Target, shikimate kinase from Alphaproteobacteria: MDKNIKASFDKSDGNSGETPDFVPDQPIVLVGLMGVGKTTVGRRLAKRLGLGFVDADEEIEQAAGLTVEEIFSRFGEDYFRDGERRVIARLMEGERQIIATGGGAFMNDETRALILEKAISIWLDADLETLVKRVARRNTRPLLKTGDPAKILAELAAVRNPVYATAHIHVTGNDSPHEITVEKIIEALQR

Starting design, a 93-residue minibinder: EREEIKKKIDDYIESGGKTIKLTKEQGMFFFKSTADFIKRSGSMDKISVSLQEKDDGTWDLNINYPLELKPQLHYHLNFALANYMFWRKRKSQ

Folding the sequences together gives this model.
């Protein structure tokens, strides 16, 4: 009955509900270690906000016509990082969307500078135990086959977490469901 | 247009050619993109790029490169194409 107070079948000019609809003006970029759930959280976040979602590694593969592994094998890390930077820059200039990045993208100084300048960067974090459990389910990670996964992930975190900490927003989603992580992100974006 | 340019790139790489025939707009974009690639890759003394207008109104992108860097050039050109198509779509809006 009261169109000014409640959601209705009609399009809302300013939304009459108590919870404001938030749509950021900038793209949102998710950074963080492998196993933290950037793709899953990113897809769910995009759905909640009515935004597009894109995985930067998939876009890199489409542009190259090669898998990430093949690019590393044939060209090495420096060429991969150059292609990665070019793709991420392009994605941030497109429609407002959620961009999930590979774990190493934010480590590149130029890519990080572009993300910090052009996007809302979100560091998705989890404790080591959670990361180890999630990575173990994949069982095909070449890096982790060379030794103790917990030790390898701890060493990566020690190097990378100080850099991820420069992101605009830090959200921890340890053992909680990804839906809880999405809620934390939405709350942080509203601030 | 994307498929047309991609075919030109693939034919150029397969043939070992030195020149890609483009429109003015394509040529200018790919020239700048390739110059940036050369600078970033540290291959400035091994690779050169130039752009030349032809009598028929087309533009030749000329790249001189050692054969061992052919895969890296192909990689670059594929990314340049993806970015050109994005830029074109954005400009037309």
């Amino acid at each position: 009955m009261d169109k000014n107070i409640k959601a209705s079948f009609d399009k809302s000019d300013g939304n009459s509900g108590e919870t404001p609809d938030f749509v950021p003006d900038q793209p949102i970029v998710l950074v963080g270690l492998m196993g933290v759930g950037k793709t899953t959280v990113g897809r769910r976040l995009a759905k909640r906000l009515g935004l597009g979602f894109v995985d930067a590694d998939e876009e890199i593969e489409q542009a190259a016509g090669l898998t990430v592994e093949e690019i590393f094998s044939r060209f090495g890390e420096d060429y991969f990082r150059d292609g990665e930077r070019r793709v991420i820059a392009r994605l941030m200039e497109g429609e407002r969307q959620i961009i999930a990045t590979g774990g190493g993208a934010f480590m590149n100084d130029e890519t990080r500078a572009l993300i910090l300048e052009k996007a809302i960067s979100i560091w998705l974090d989890a404790d080591l135990e959670t990361l180890v459990k999630r990575v173990a389910r994949r069982n095909t990670r070449p890096l982790l086959k060379t030794g103790d996964p917990a030790k390898i992930l701890a060493e990566l975190a020690a190097v990378r977490n100080p850099v991820y900490a420069t992101a605009h927003i830090h959200v921890t989603g340890n053992d909680s469901p990804h839906e809880i992580t999405v809620e934390k992100i939405i709350e942080a974006l509203q601030r | 247009e994307r498929e047309e340019i991609k075919k030109k790139i693939d034919d150029y790489i397969e043939s070992g050619g030195k020149t890609i025939k483009l429109t003015k707009e394509q040529g200018m974009f790919f020239f700048k993109s390739t110059a940036d690639f050369i600078k970033r890759s540290g291959s400035m003394d091994k690779i050169s790029v130039s752009l030349q207008e032809k009598d028929d109104g087309t533009w030749d992108l000329n790249i001189n490169y050692p054969l061992e860097l052919k895969p890296q050039l192909h990689y670059h050109l594929n990314f340049a194409l993806a970015n050109y198509m994005f830029w074109r779509k954005r400009k037309s809006q």

The site is mostly helical. Target residues Ile60, Ala63, Ala64, Ile71, Phe75, Tyr79, Gly83 and Val87 form a largely nonpolar surface, alongside charged residues including Asp82, Arg85, Arg86, Arg90, Glu93 and Glu110. The binder meets it with helices 2 and 3. All structures, and all judgments of whether a mutation helps or harms binding, are computed rather than measured. Each variant is built on and compared with the baseline, the best design so far.

Variant 1 combines R40K and S41A in helix 2. Binder Arg40 forms a salt bridge with target Glu110 and lies against the like-charged Arg85, while Ser41 grazes target Tyr79. The predicted effect is negative. No reliable pose emerges, so it is only a conjecture that lysine cannot reproduce the contacts of arginine's broad guanidinium group.

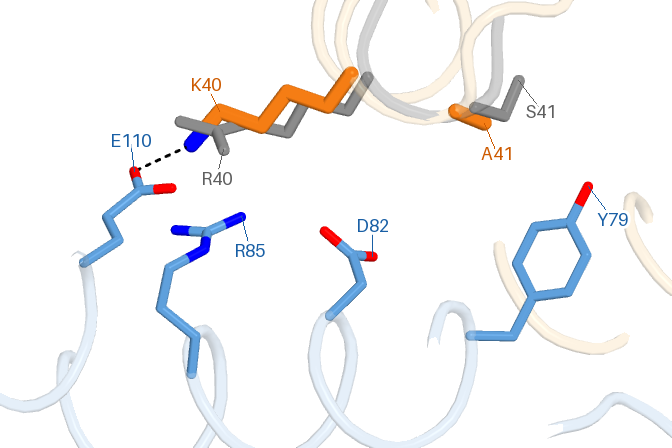
R40K and S41A near target Tyr79, Arg85 and Glu110, with old side chains gray, new ones orange and target residues blue. The close-ups each come from a single predicted structure, whose polar contacts are dashed; a bond that most other predictions lack is treated as absent in the text.

Variant 2 places A80D and F86R in helix 3. Binder Ala80 just reaches target Arg86, and Phe86 rests on target Arg90, Glu93 and Gly94. Predicted affinity decreases sharply. The complex cannot be modelled with confidence, although an arginine beside target Arg90 could be repelled.

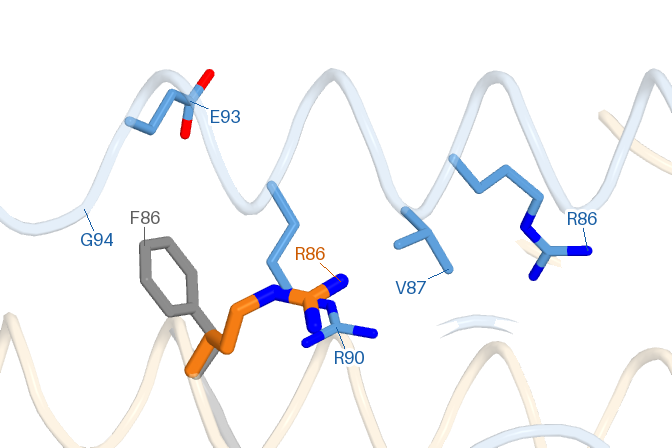
F86R laid onto the baseline pose, near target Arg90, Glu93 and Gly94.

Variant 3 carries F37Y and R40V. Binder Phe37 lies against target Tyr79, and Arg40 contacts target Arg85 and Glu110. The variant scores far below the baseline. Its placement is uncertain, but valine cannot keep the salt bridge, and the added hydroxyl may also be hard to accommodate.

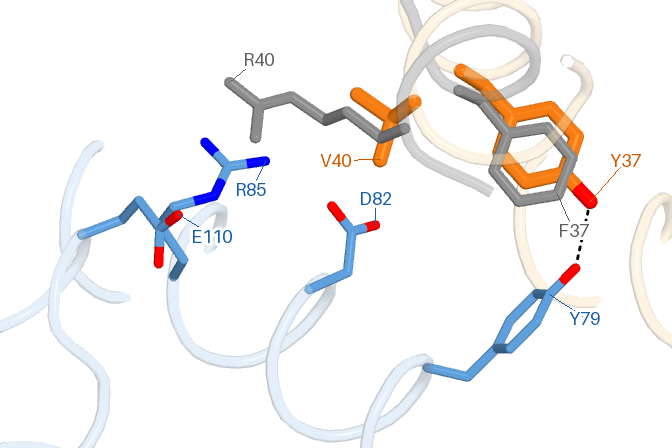
F37Y and R40V near target Tyr79, Arg85 and Glu110.

Variant 4 pairs S41M with F79I. Binder Ser41 scarcely meets target Tyr79, whereas Phe79 covers target Ile60, Ala63, Ala64, Gly83 and Val87. The modelled interface improves greatly, and this variant becomes the baseline. Met41 lies across target Asp78, Tyr79 and Asp82, and Ile79 sits on target Gly83, Arg86 and Val87. Binder His76 and Asn83 gain hydrogen bonds to target Arg86. Methionine probably fills space that serine leaves empty, and the smaller isoleucine may let helix 3 settle, but their contributions cannot be separated.

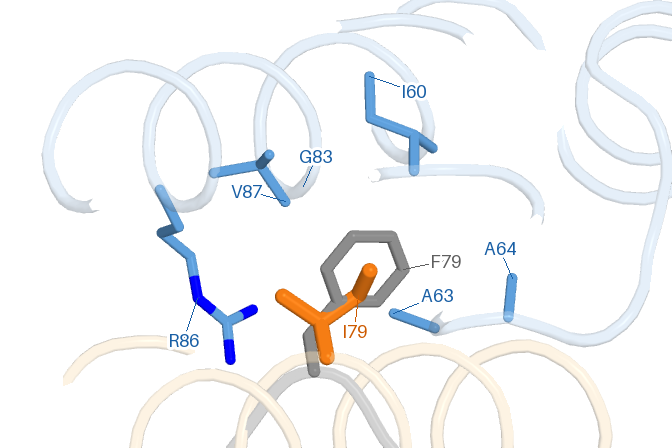
F79I among target Ile60, Ala63, Ala64, Gly83, Arg86 and Val87.

Variant 5 introduces R40D and M41Q. In the baseline, binder Arg40 forms salt bridges with target Asp82 and Glu110, and Met41 contacts target Asp78, Tyr79 and Asp82. The predicted effect is strongly negative. There is no dependable model of the complex, but the charge reversal plausibly turns attraction to the target's carboxylates into repulsion.

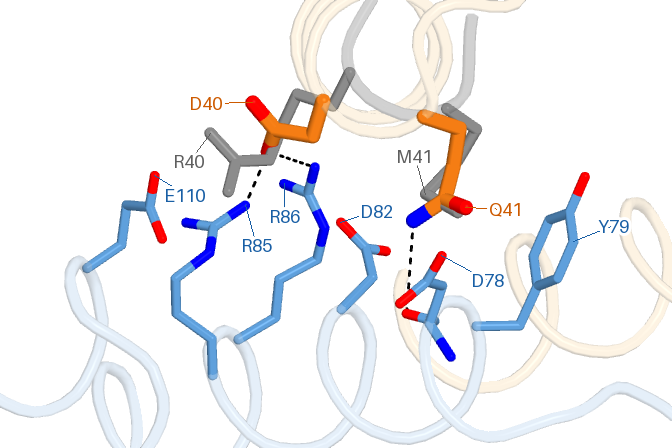
R40D and M41Q near target Asp78, Tyr79, Asp82 and Glu110.

Variant 6 contains A80R and N83W. Binder Ala80 brushes target Arg86, and Asn83 hydrogen-bonds to that residue's backbone and to target Arg90. A large decrease in predicted affinity follows. The binding mode is unresolved; two bulky side chains, one of them positive, may crowd these arginines.

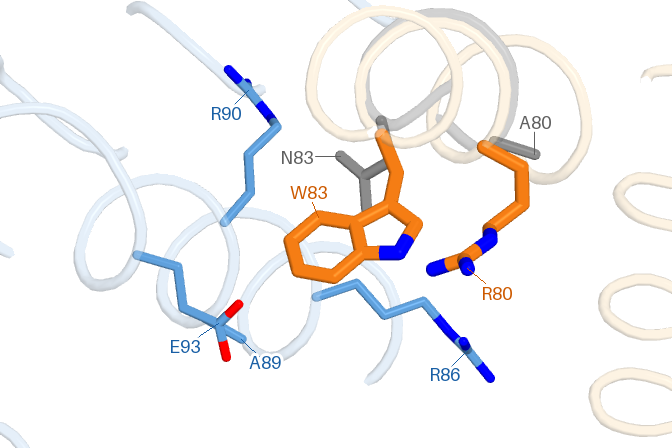
A80R and N83W near target Arg86, Ala89, Arg90 and Glu93.

Variant 7 makes M41R and I79E. Binder Met41 spans target Asp78, Tyr79 and Asp82, and Ile79 meets target Gly83, Arg86 and Val87. The design scores far below the baseline and has no trustworthy pose. Both new charges have opposite charges nearby, which suggests that nonpolar packing matters more than charge matching at one or both positions.

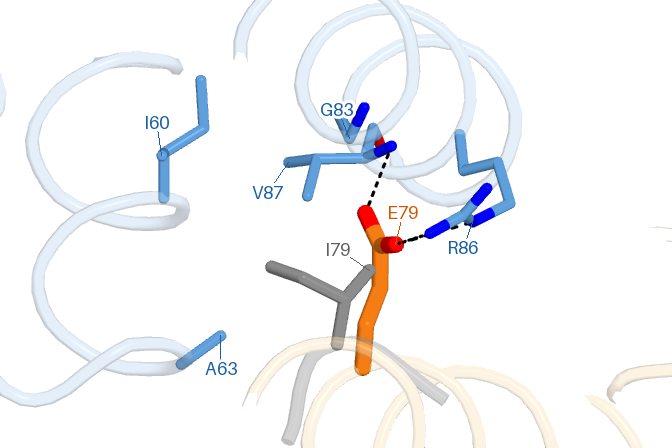
I79E near target Gly83, Arg86 and Val87.

Variant 8 joins S33E to M41Q. Binder Ser33 hydrogen-bonds to target Arg86, and Met41 covers target Asp78, Tyr79 and Asp82. The modelled interface deteriorates markedly. Glu33 forms a salt bridge with target Arg86, but Gln41 keeps only target Tyr79, and binder Asn83 loses its bond to the Arg86 backbone. The new ion pair apparently does not make up for these losses.

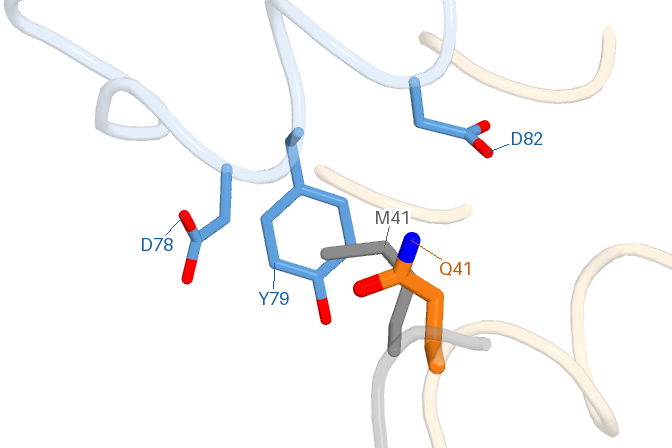
M41Q beside target Asp78, Tyr79 and Asp82.

Variant 9 carries P71E and F86H in helix 3. Binder Pro71 touches target Phe75, and Phe86 lies over target Arg90, Glu93 and Gly94. Predicted affinity increases, and both mutations enter the baseline. Glu71 retains the Phe75 contact, while His86 stays against target Arg90 and Glu93 and hydrogen-bonds to the backbone of the former. That bond, which phenylalanine's ring cannot make, may explain the gain, though replacing proline could also contribute.

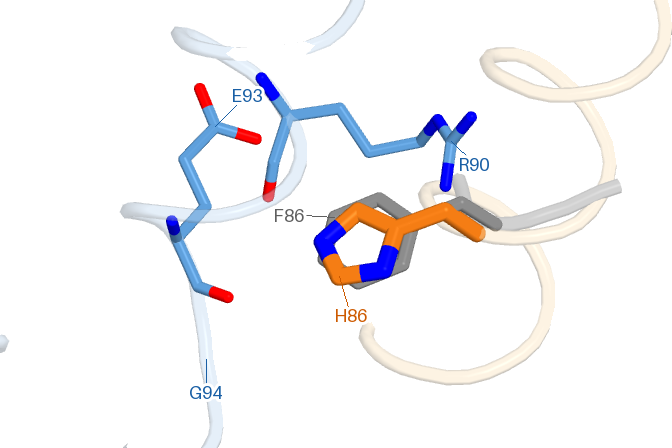
F86H beside target Arg90, Glu93 and Gly94.

Variant 10 combines R40D and H76D. Binder Arg40 contacts target Arg85 and Glu110, and His76 hydrogen-bonds to target Arg86. The variant scores below the baseline. Asp40 and Asp76 form salt bridges with target Arg85 and Arg86, respectively, and binder Ser33 gains a hydrogen bond to the latter. However, Asp40 gives up target Glu110 and sits near the negative target Asp82, which may outweigh these gains.

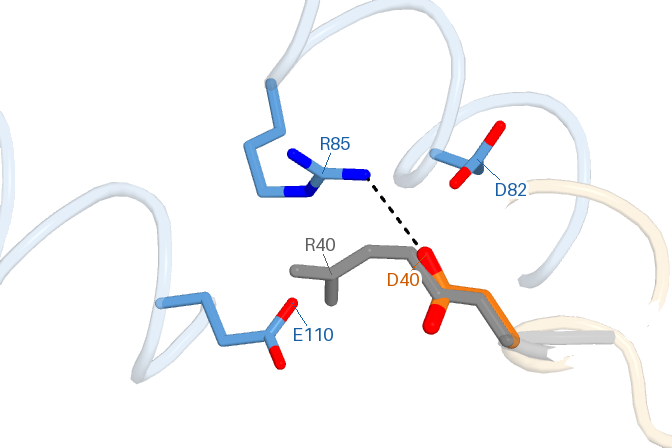
R40D among target Asp82, Arg85 and Glu110.

Variant 11 pairs M41V with N83W. Binder Met41 here rests on target Tyr79 and Asp82, and Asn83 hydrogen-bonds to target Arg86 and Arg90. The predicted effect is negative. Val41 keeps both partners. Trp83 retains the bond to the Arg86 backbone and spreads over target Ala89, Arg90 and Glu93, but no longer hydrogen-bonds to that Arg90. The backbone of binder His76 also loses its bond to target Arg86, so the added surface may come at the expense of polar fit.

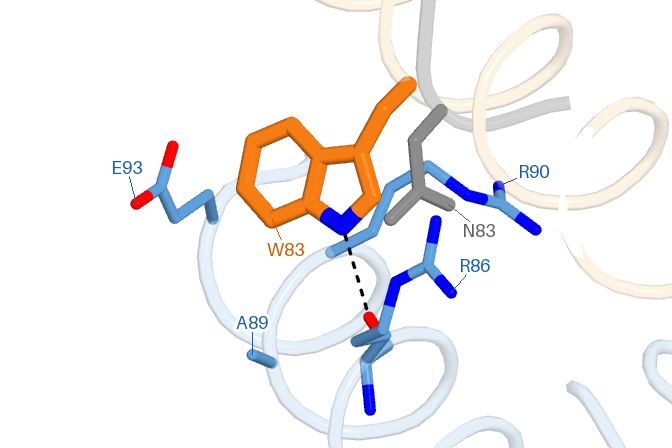
N83W beside target Arg86, Ala89, Arg90 and Glu93.

Variant 12 introduces R40G and H76W, where binder Arg40 engages target Arg85 and Glu110 and His76 bonds to target Arg86. Predicted affinity decreases steeply. Gly40 makes no lasting contact, Trp76 only skims target Asp82 and Arg86, and binder Tyr75 and Ile79 lose some packing. Glycine may loosen helix 2, while the large indole may displace helix 3.

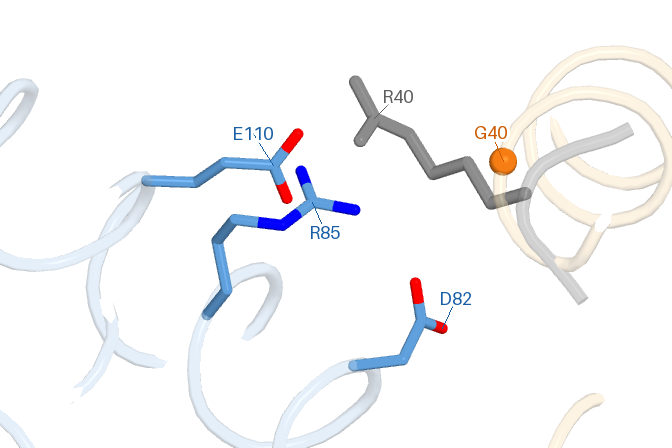
R40G near target Asp82, Arg85 and Glu110.

Variant 13 contains Q72N and H76W. Binder Gln72 lies against target Phe75 and Tyr79, and His76 bonds to target Arg86. The modelled interface deteriorates severely. Asn72 keeps both aromatic contacts and hydrogen-bonds to target Tyr79, and binder Asp36 gains a salt bridge with target Arg86. Trp76, however, leans on Arg86 without histidine's hydrogen bonds, and binder Tyr75 and Ile79 again leave target Gly83. These recurring losses implicate tryptophan without isolating it.

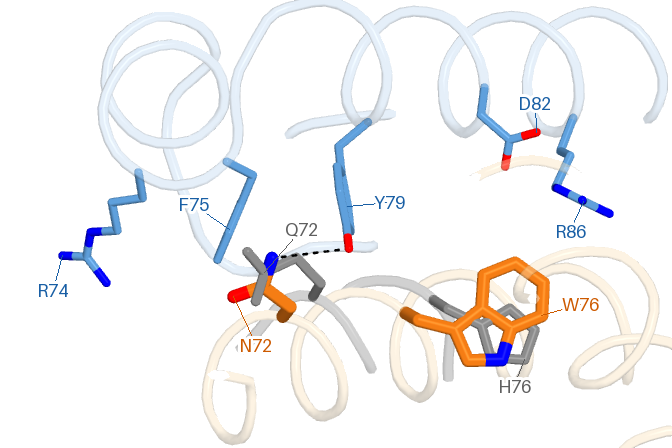
Q72N and H76W near target Phe75, Tyr79 and Arg86.

Variant 14 makes S43L, in a loop, and Q72L. Binder Ser43 hardly reaches target Tyr79, while Gln72 contacts target Phe75 and Tyr79. The predicted effect is positive, and the variant becomes the baseline. Both leucines rest on target Tyr79, and Leu72 also on Phe75. Binder Asn78 gains a hydrogen bond to the backbone of target Ala64. Nonpolar cover for the two rings is the likely benefit. Binder Tyr75 and Ile79 leave target Gly83 here too, so that loss alone is unlikely to explain the H76W results.

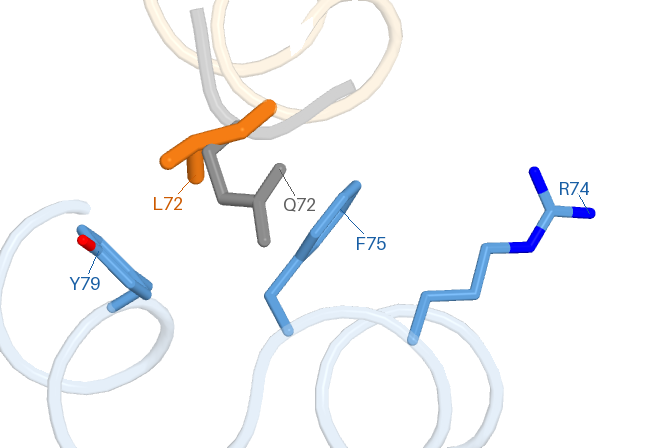
Q72L beside target Arg74, Phe75 and Tyr79.

Variant 15 combines M41V and L43F. Binder Met41 spans target Asp78, Tyr79 and Asp82, and Leu43 touches the same tyrosine. The design scores far below the baseline. Val41 and Phe43 contact only target Tyr79, and binder Phe37 and Tyr75 no longer pack against it. A shorter side chain beside a bulkier one probably disturbs the cluster around this ring.

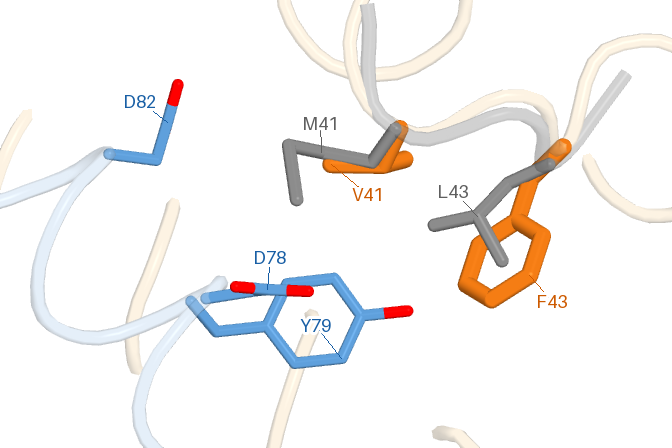
M41V and L43F near target Asp78, Tyr79 and Asp82.

The best design overall is variant 14, which carries S41M, S43L, P71E, Q72L, F79I and F86H. Its interface is modelled with confidence, and its predicted affinity is far above that of the start.

Final design: EREEIKKKIDDYIESGGKTIKLTKEQGMFFFKSTADFIKRMGLMDKISVSLQEKDDGTWDLNINYPLELKELLHYHLNIALANYMHWRKRKSQ

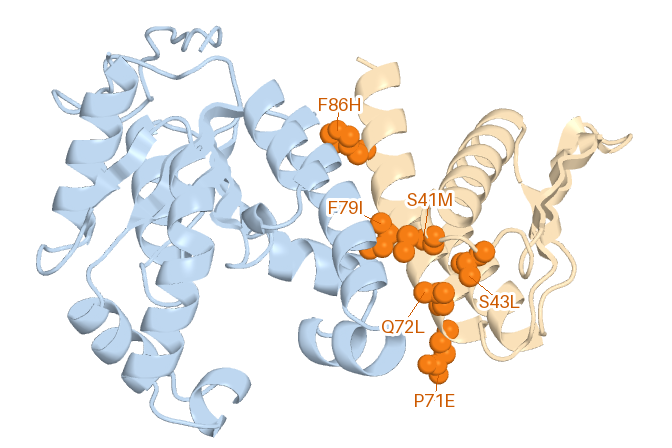
The final complex, with the target pale blue, the binder pale orange and side chains that differ from the start as orange spheres.

The predictions favor a binder that surrounds target Tyr79 and Phe75 with aromatic and aliphatic side chains, here Phe37, Met41, Leu43, Leu72 and Tyr75, and sets a compact hydrophobic residue, Ile79, against target Val87. Along target Arg86 and Arg90, they favor moderately sized hydrogen-bonding groups, namely binder His76, Asn83 and His86. Salt bridges complete the modelled interface: binder Arg40 with target Asp82 and Glu110, binder Glu71 with target Arg74, and binder Arg90 with target Glu93.

On the binder, the predictions disfavor replacing Arg40, putting a shorter or polar residue in place of Met41, adding charge at positions 79 or 80, and using tryptophan at 76 or 83 or phenylalanine at 43. Because all mutations come in pairs, these preferences are inferences. Across the series, an added salt bridge or a larger ring tends not to raise predicted affinity when existing packing or hydrogen bonds are lost along with it.